A binder for this site on a bacterial thioesterase domain-containing protein has to satisfy two kinds of chemistry at once. Nonpolar side chains, which favor burial, lie beside acidic and polar groups that give up their water at a cost unless they find new partners. The binder here is a nanobody of 119 residues. Every structure and every verdict on binding below comes from computation, and none has been measured.

Target sequence: MEQQDKFARLLGIKLEAASPGYARASLTVRPDMLNAVQVTQGGVTFTLADFAFAVASNSHGITSLALSTQLSFPGTSREGDRLIAEAREENSTKRTGLYTVEVRTAEGRLVGLFSGTVFRRSDLVADWMEKNADPGG

Starting nanobody: EVQLVESGGGLVQPGRSLTLSCAASGFTVSSYPVGWYRQAPGKQRELVAAINGGSTNYADSVKGRFTISRDNAKNSIYLQMNSLRPEDTALYYCARLIPAKGYYYPQYWGQGTQVTVSS

Predicted complex (target, then binder):
Amino acid sequence: MEQQDKFARLLGIKLEAASPGYARASLTVRPDMLNAVQVTQGGVTFTLADFAFAVASNSHGITSLALSTQLSFPGTSREGDRLIAEAREENSTKRTGLYTVEVRTAEGRLVGLFSGTVFRRSDLVADWMEKNADPGG
Amino acid sequence: EVQLVESGGGLVQPGRSLTLSCAASGFTVSSYPVGWYRQAPGKQRELVAAINGGSTNYADSVKGRFTISRDNAKNSIYLQMNSLRPEDTALYYCARLIPAKGYYYPQYWGQGTQVTVSS
């Protein structure tokens, strides 16, 4: 059994809170996360938001798979910034969910605005993971 | 209010067995993925066993020795630990889990129960 998402661990992502339809996660920007002009790579911000989105969207005990995601970068962040992603459920039905994730620095400045939709399956998550983990593979 | 209360920890000799219990309140244990984590001194907390629906999963280090189960009537979760080794020494936590992207994430957990395996 894999203990945790290796990419999230590589980035130092910490889950700080989770409740039905909500998640908060954070990381601190390291020098190896910067582009040539010393601004955080957009992929770092995306991965943090996507992590919070995945936790929030699966917080109801029913398998929820991403259908689409989008990220806008209204600001930048730099080395040493603590980034905080807050995922919130905007709408939920039996089959679908819509989530918004705001990524802010600890000082409150918005550096990412993420939206995502999920499709909800009838399977329990453990059963789905067994079917899709490919035991022969 | 979701609460998880672990019990059954203690000092045991290598090779012996121990059963941990977790009393859950505020939710039905059969309706959510649940599991046991452990944290050894100086190490990160790791998931050792999980149960969701009819499926169980174990960390490689405990597979064949540990068994997770639940009793829906008592709303409780158990970890049977056999053939204990010194490396099993840790603080053990019961948790309700969020499943995402093929991984489990703890949403709620208790204060833990200490298991010490030594001569």

Residues are numbered sequentially along each chain, with no antibody numbering scheme. In the starting model, the binder's third hypervariable loop, CDR3, makes most of the contacts. Its Ile98 rests on target Val55, Asn58 and Ser59, Ala100 on target Ala54 and Asn58, and Tyr105 on target Leu15, Phe51 and Val55. Binder Lys101 forms a salt bridge with target Asp50, Tyr103 lies along the target's N-terminal segment, and Gln107 meets target Ala18. From the framework, Leu47 touches target Met1 and makes a backbone hydrogen bond to target Gln3. Each round mutates the best design so far, called the baseline, and is judged against it.

Round 1 tests N52G, and the variant is predicted to bind less strongly than the baseline. Binder Asn52, in CDR2, has no lasting contact with the target, and the glycine variant cannot be placed with confidence. The contacts do not explain the loss, and the mutation is dropped.

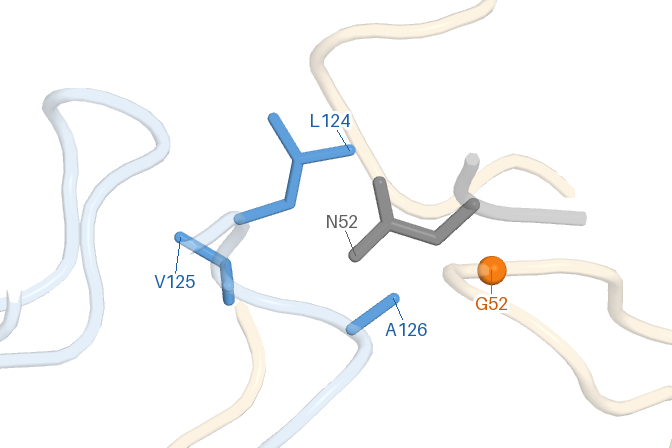
N52G near target Leu124, Val125 and Ala126, with the old side chain in gray, the new residue in orange and target residues in blue. The close-ups each come from a single predicted structure, whose polar contacts are dashed; the text counts only contacts that most of the models share.

Round 2 puts Y58E/Y103V/Y104F/Y108R on the binder, and predicted binding goes down. Of these binder tyrosines, only Tyr103 is well engaged, lying against target Glu2, Gln4 and Asp5. Tyr58 grazes target Met1, Tyr108 grazes target Pro20, and Tyr104 has no regular partner. Valine may be too short to cover the same surface at position 103, but with four mutations and no reliable pose, the cause stays open.

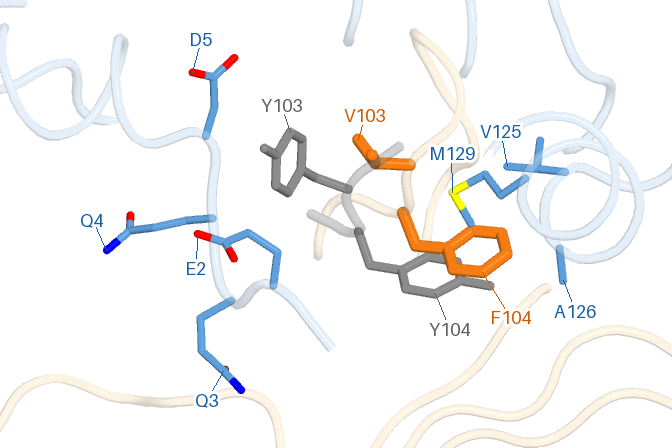
Y103V and Y104F, laid onto the earlier design's pose, near target Glu2 to Asp5, Val125 and Met129.

In round 3, the binder carrying Y103E shows a predicted loss of affinity in comparison to the baseline. The ring that lay against target Glu2, Gln4 and Asp5 becomes a carboxylate, and no convincing pose emerges. Lost aromatic packing is a plausible cause, perhaps made worse by repulsion from those acidic neighbors.

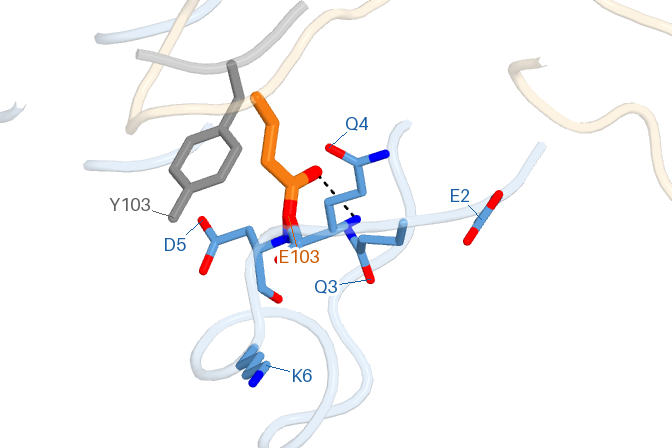
Y103E beside the target segment from Glu2 to Lys6.

The G102I variant of round 4 is expected to bind less avidly than the baseline. Binder Gly102 makes no consistent contact, yet the pose becomes uncertain without it. Glycine allows backbone angles that a branched side chain resists, so it may help CDR3 turn between Lys101 and Tyr103.

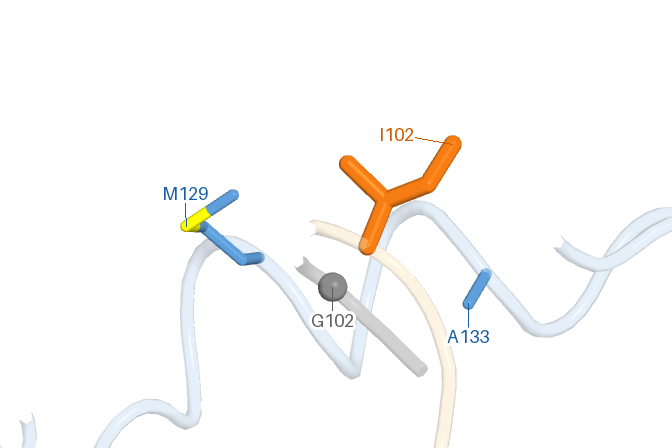
G102I with target Met129 and Ala133.

Round 5 introduces S55Y/A59W/I98Y/Q107N, which is predicted to weaken binding. In CDR2, large rings replace Ser55, which has no steady partner, and Ala59, which only brushes target Met1 and Gln3. In CDR3, tyrosine may be too bulky for the place Ile98 fills against target Val55, Asn58 and Ser59, while asparagine shortens the side chain that reaches target Ala18. The variant has no dependable pose, and these effects cannot be separated.

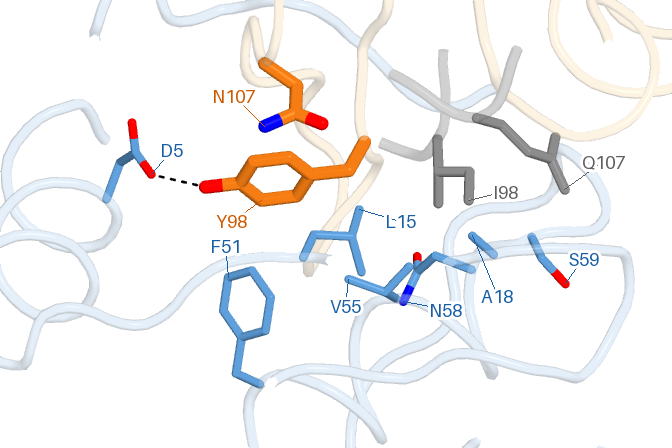
I98Y and Q107N among target Leu15, Ala18, Val55, Asn58 and Ser59.

Round 6's variant, K101R, is computed to preserve affinity. Binder Lys101 pairs with target Asp50 and leans on Ala54. Arginine keeps both and, with its broader charged head, adds a salt bridge to target Asp5 along with packing on Phe51. The pose shifts, however. Binder Tyr103 gains a hydrogen bond to the backbone of target Gln4 but leaves Glu2, binder Leu47 loses its hydrogen bond to target Gln3, and binder Ala100 leaves target Ala54. Gains and losses appear to cancel, and the starting design remains the baseline.

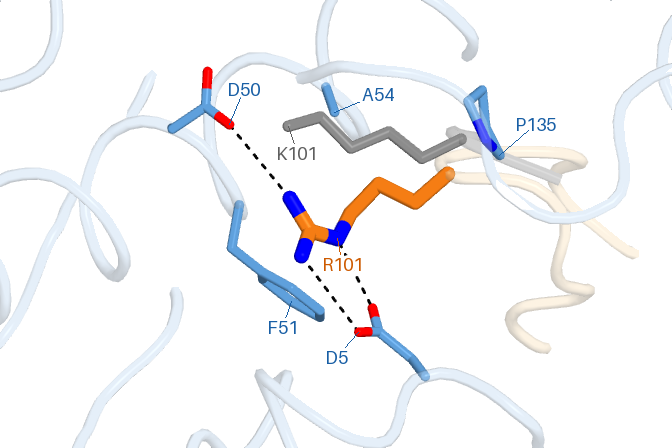
K101R with target Asp5, Asp50, Phe51 and Ala54.

In round 7, the N57M variant is predicted to bind less strongly. Asn57, in CDR2, only skims target Met1. Pairing methionines might seem a way to bury nonpolar surface, but the model finds no trustworthy arrangement, and so faint an original contact does not account for the result.

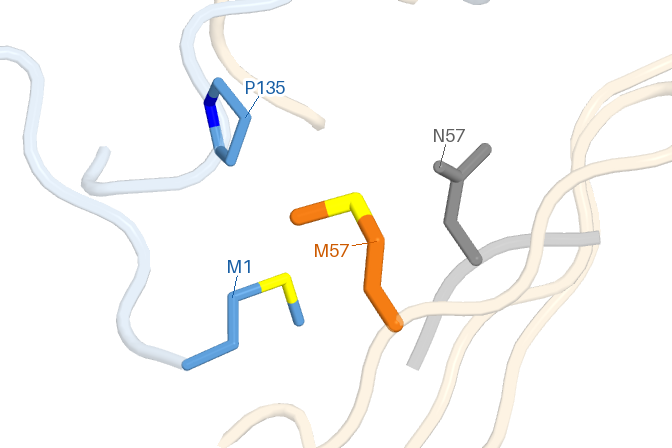
N57M with target Met1 and Pro135.

Round 8 places Y104W on the binder, and modelled binding falls. Binder Tyr104 has no persistent target contact, and the tryptophan variant's position is unresolved. The larger ring might disturb the neighboring CDR3 tyrosines, though the contacts offer no evidence for this.

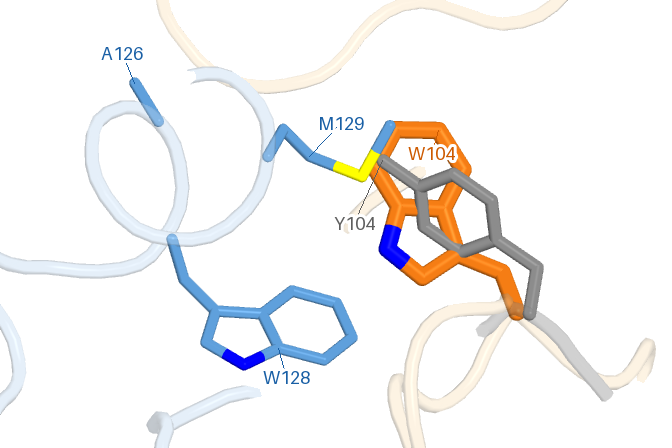
Y104W near target Ala126, Trp128 and Met129.

Compared with the baseline, the binder carrying P99F in round 9 shows a predicted gain in affinity. Like the proline before it, Phe99 only grazes target Asn58. The new contacts arise elsewhere: binder Tyr32 settles on target His60, and binder Tyr104 on target Met1. Proline constrains the backbone, so replacing it may let CDR3 and its neighbors sit more comfortably. P99F is carried forward.

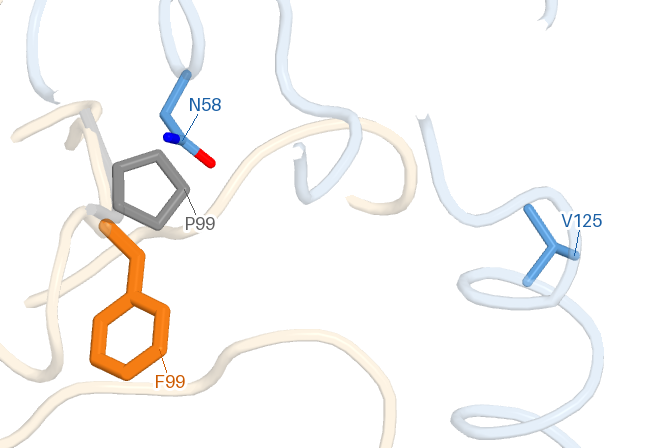
P99F with target Asn58 and Val125.

Round 10's Y32I/G53R/I98L/Y105N variant is predicted to bind far less avidly than the new baseline. It removes the binder's Tyr32 ring from target His60 and Gly61, reshapes the side chain lying on target Val55, Asn58 and Ser59, and adds a charge at the unengaged binder position 53. It also offers a small polar amide to target Leu15, Phe51 and Val55, where binder Tyr105 supplied a broad ring. That mismatch is a reasonable suspect, but it is not isolated and no firm pose results.

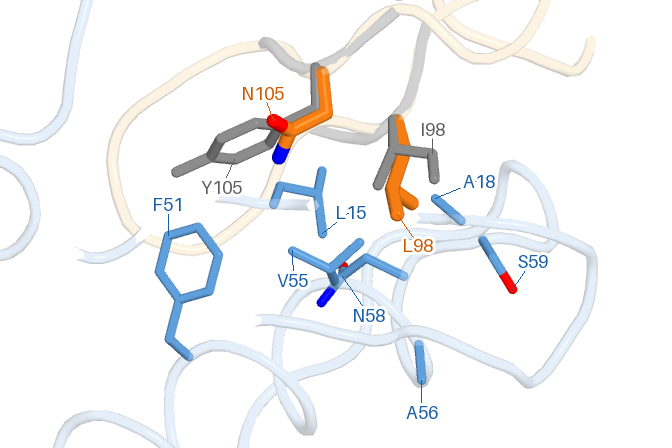
I98L and Y105N, laid onto the earlier design's pose, with target Leu15, Phe51, Val55, Asn58 and Ser59.

In round 11, S31D is expected to leave binding as it is. Ser31, in CDR1, lightly touches target Gly61, and aspartate brushes both that residue and His60. A position on the rim can probably keep a new charge in water, at little cost or benefit. The baseline retains serine.

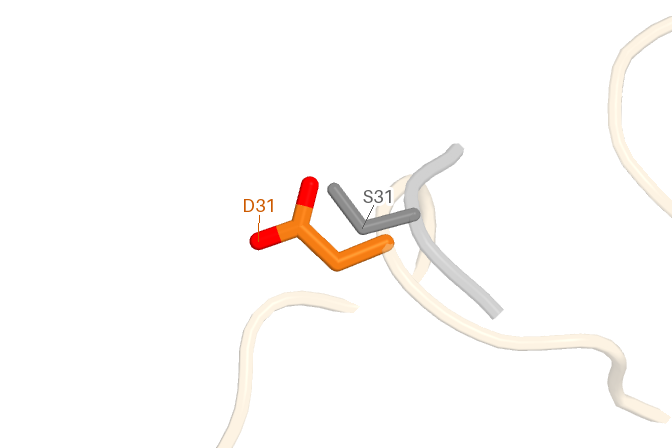
S31D, with no target residue close enough to be drawn.

Round 12's variant, Q107M, is predicted to enhance affinity greatly. In the current baseline, binder Gln107 merely skims target Ala18, Ser19, Pro20 and Ser59, whereas methionine fits closely against Ser19, Pro20 and Ser59. The two side chains have similar reach, but methionine has no amide demanding hydrogen bonds, which probably makes it easier to bury beside a proline ring. Q107M joins P99F in the baseline.

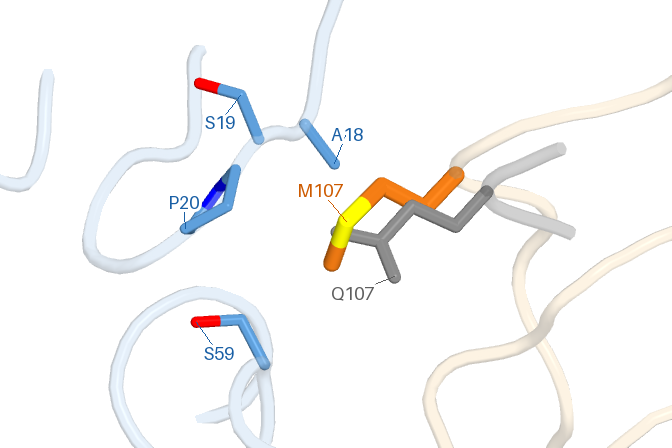
Q107M with target Ala18, Ser19, Pro20 and Ser59.

The I98L/Y103F/Y105F/Y108F variant of round 13 is computed to bind much less strongly. Leucine moves a branch in the side chain facing target Val55, Asn58 and Ser59. The phenylalanines remove hydroxyls from the binder rings that lie along the target's N-terminus, cover its Leu15, Phe51 and Val55, and brush its Pro20. Each change looks conservative, yet together they leave no credible pose. Exact shape or the hydroxyls may matter, and this round cannot say which.

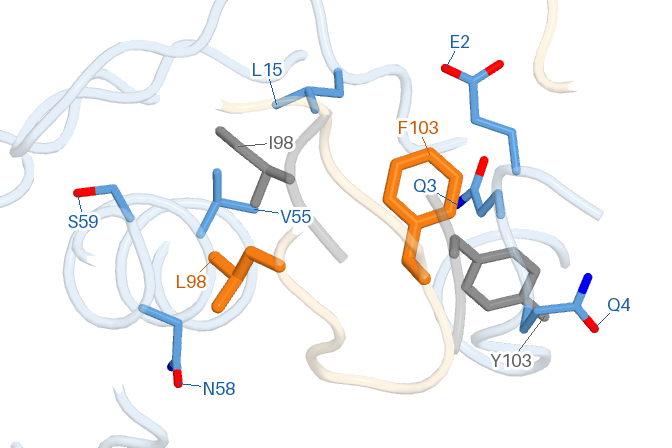
Y103F and I98L with target Glu2, Gln4, Val55, Asn58 and Ser59.

Round 14 puts Y32G/N52G/N57D/K101R on the binder, and predicted binding goes up. The pose shifts. Binder Gly32 gives up the tyrosine's packing on target His60 and Gly61, keeping only a light touch on Gly61, and binder Gly52 just reaches target Ala126. Asp57 rests on target Met1, as Asn57 does in the baseline, and Arg101 keeps the lysine's contacts with target Asp50 and Ala54. These contacts do not explain the gain. On the starting design, N52G alone was unfavorable and K101R neutral, which suggests that a mutation's effect depends on its surroundings. All four are carried forward.

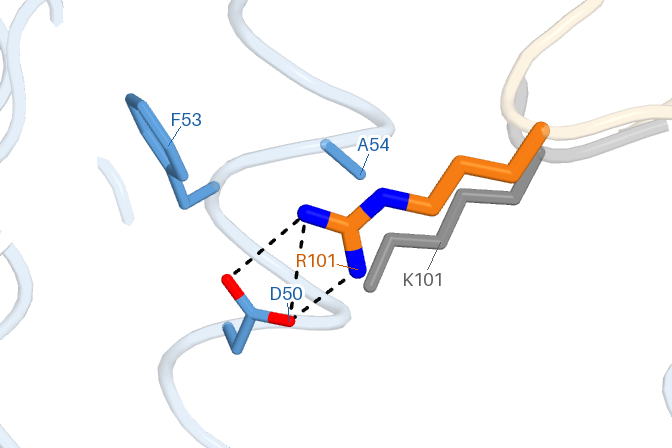
K101R with target Asp50, Phe53 and Ala54.

Against this baseline, the binder carrying G53F/S55T/I98L/A100I in round 15 shows a large loss of predicted affinity. Binder Phe53 reaches target Leu124, Thr55 stays unengaged, and Ile100 adds target Ala54 and Val55 to the alanine's contact with Asn58. But the pose moves: binder Leu98 lacks the contact with target Asn58, Arg101 leaves target Ala54, Tyr105 leaves target Val55, and Met107 leaves target Ser19. The added bulk may win local contacts by displacing more useful ones.

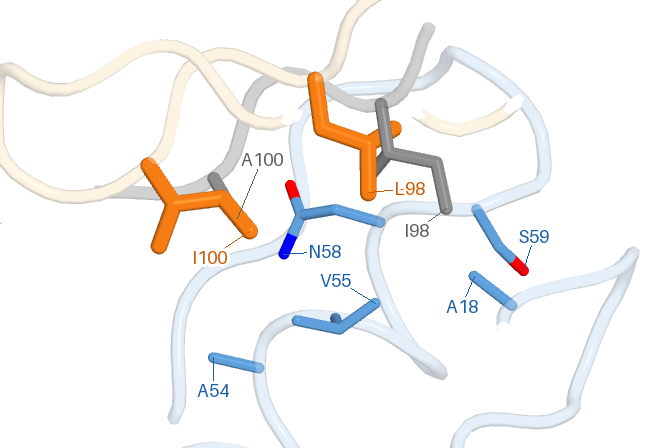
I98L and A100I with target Ala54, Val55, Asn58 and Ser59.

Round 16's G52K/D57N/Y103K/M107F variant is expected to bind far less avidly. Lysines replace the binder glycine near target Ala126 and the ring along target Glu2, Gln4 and Asp5, while asparagine returns beside target Met1. A rigid phenylalanine may also follow target Ser19, Pro20 and Ser59 less well than a flexible methionine. The complex cannot be modelled reliably, and no single mutation can be blamed.

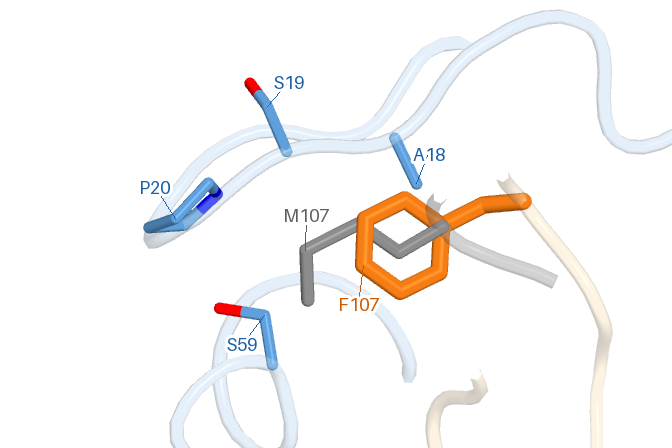
M107F with target Ala18, Ser19, Pro20 and Ser59.

In round 17, Y103R is predicted to weaken binding sharply. A positive charge might seem suited to this acidic segment, but arginine retains only the packing on target Asp5, loses Glu2 and Gln4, and forms no salt bridge. Binder Arg101 gains packing on target Asp50, while binder Leu47 loses its hydrogen bond to target Gln3. Since glutamate also fared poorly here, the tyrosine's shape probably matters more than charge, perhaps by steadying the target's N-terminus against the framework.

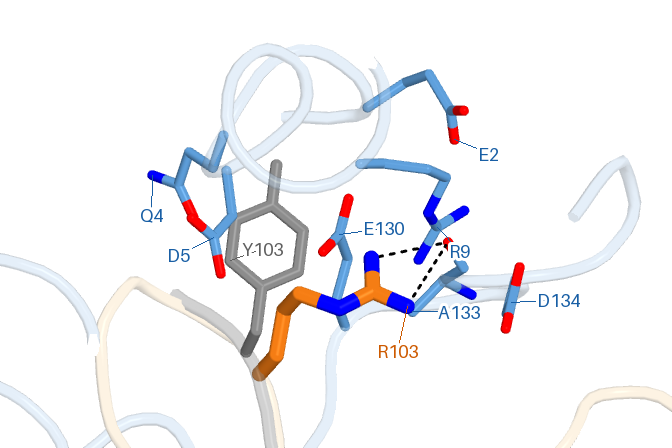
Y103R with target Glu2, Gln4, Asp5, Arg9, Glu130 and Asp134.

Round 18's variant, S31N/G52N/D57S/M107Q, is computed to lower affinity by a wide margin. In a shifted pose, binder Asn31 grazes target Gly61, Asn52 meets target Met129, and Ser57 stays on target Met1. Binder Gln107 touches target Ser59 and hydrogen-bonds to its backbone, but lacks the methionine's packing on Ser19 and Pro20. Although other mutations accompany it, the result agrees with round 12 and suggests that the hydrogen bond does not repay the lost packing.

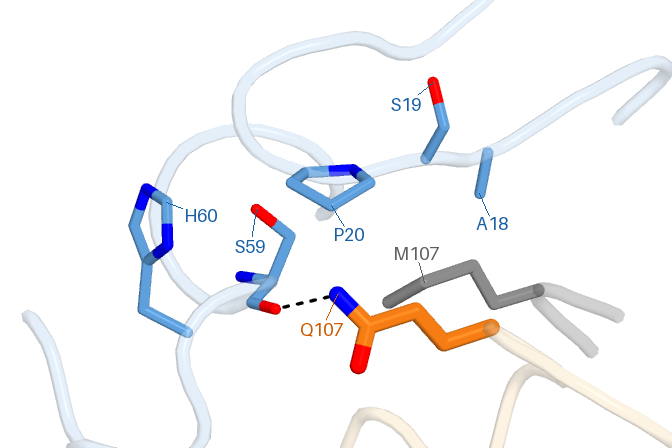
M107Q with target Ser19, Pro20, Ser59 and His60.

The best design overall is that of round 14, which carries Y32G/N52G/N57D/P99F/K101R/Q107M. Its interface is modelled with confidence, and it is predicted to bind far more strongly than the starting nanobody.

Final sequence: EVQLVESGGGLVQPGRSLTLSCAASGFTVSSGPVGWYRQAPGKQRELVAAIGGGSTDYADSVKGRFTISRDNAKNSIYLQMNSLRPEDTALYYCARLIFARGYYYPMYWGQGTQVTVSS

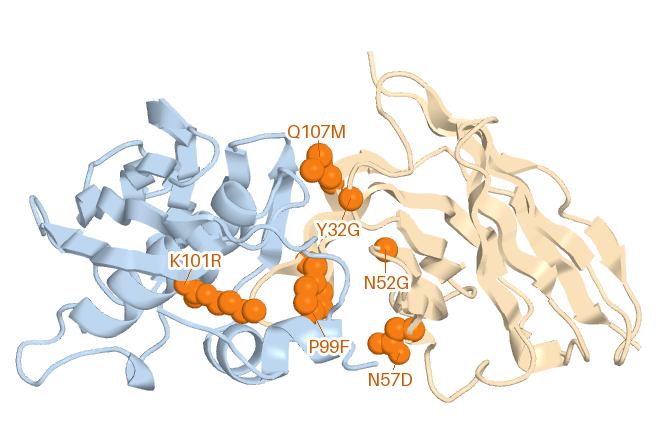
The whole final complex, with the target in pale blue, the binder in pale orange and the side chains that differ from the start as orange spheres.

The predictions favor a binder whose CDR3 fits closely over this target's nonpolar surface. That means isoleucine at binder position 98 against target Val55, Asn58 and Ser59, tyrosine at 105 over target Leu15, Phe51 and Val55, and flexible, nonpolar methionine at 107 against target Ser19, Pro20 and Ser59. Phenylalanine is preferred to proline at binder position 99, and in the final model it lies on target Val125 and Trp128.

On the polar side, the predictions favor lysine or arginine at binder position 101 to pair with target Asp50, and tyrosine at 103 along target Glu2, Gln4 and Asp5. Binder Leu47 and Asp57 support this arrangement at target Met1, with Leu47 also hydrogen-bonded to target Gln3, while binder Ala100 and Tyr108 rest on target Asn58 and Pro20, respectively.

The predictions disfavor either charge at binder position 103, isoleucine in place of Gly102, and tryptophan at 104. Every variant that altered binder Ile98 or Tyr105 also lost predicted affinity, though always alongside other mutations. Extra bulk or a new salt bridge is best judged by its effect on the whole pose, since contacts gained at one position can come with losses at its neighbors.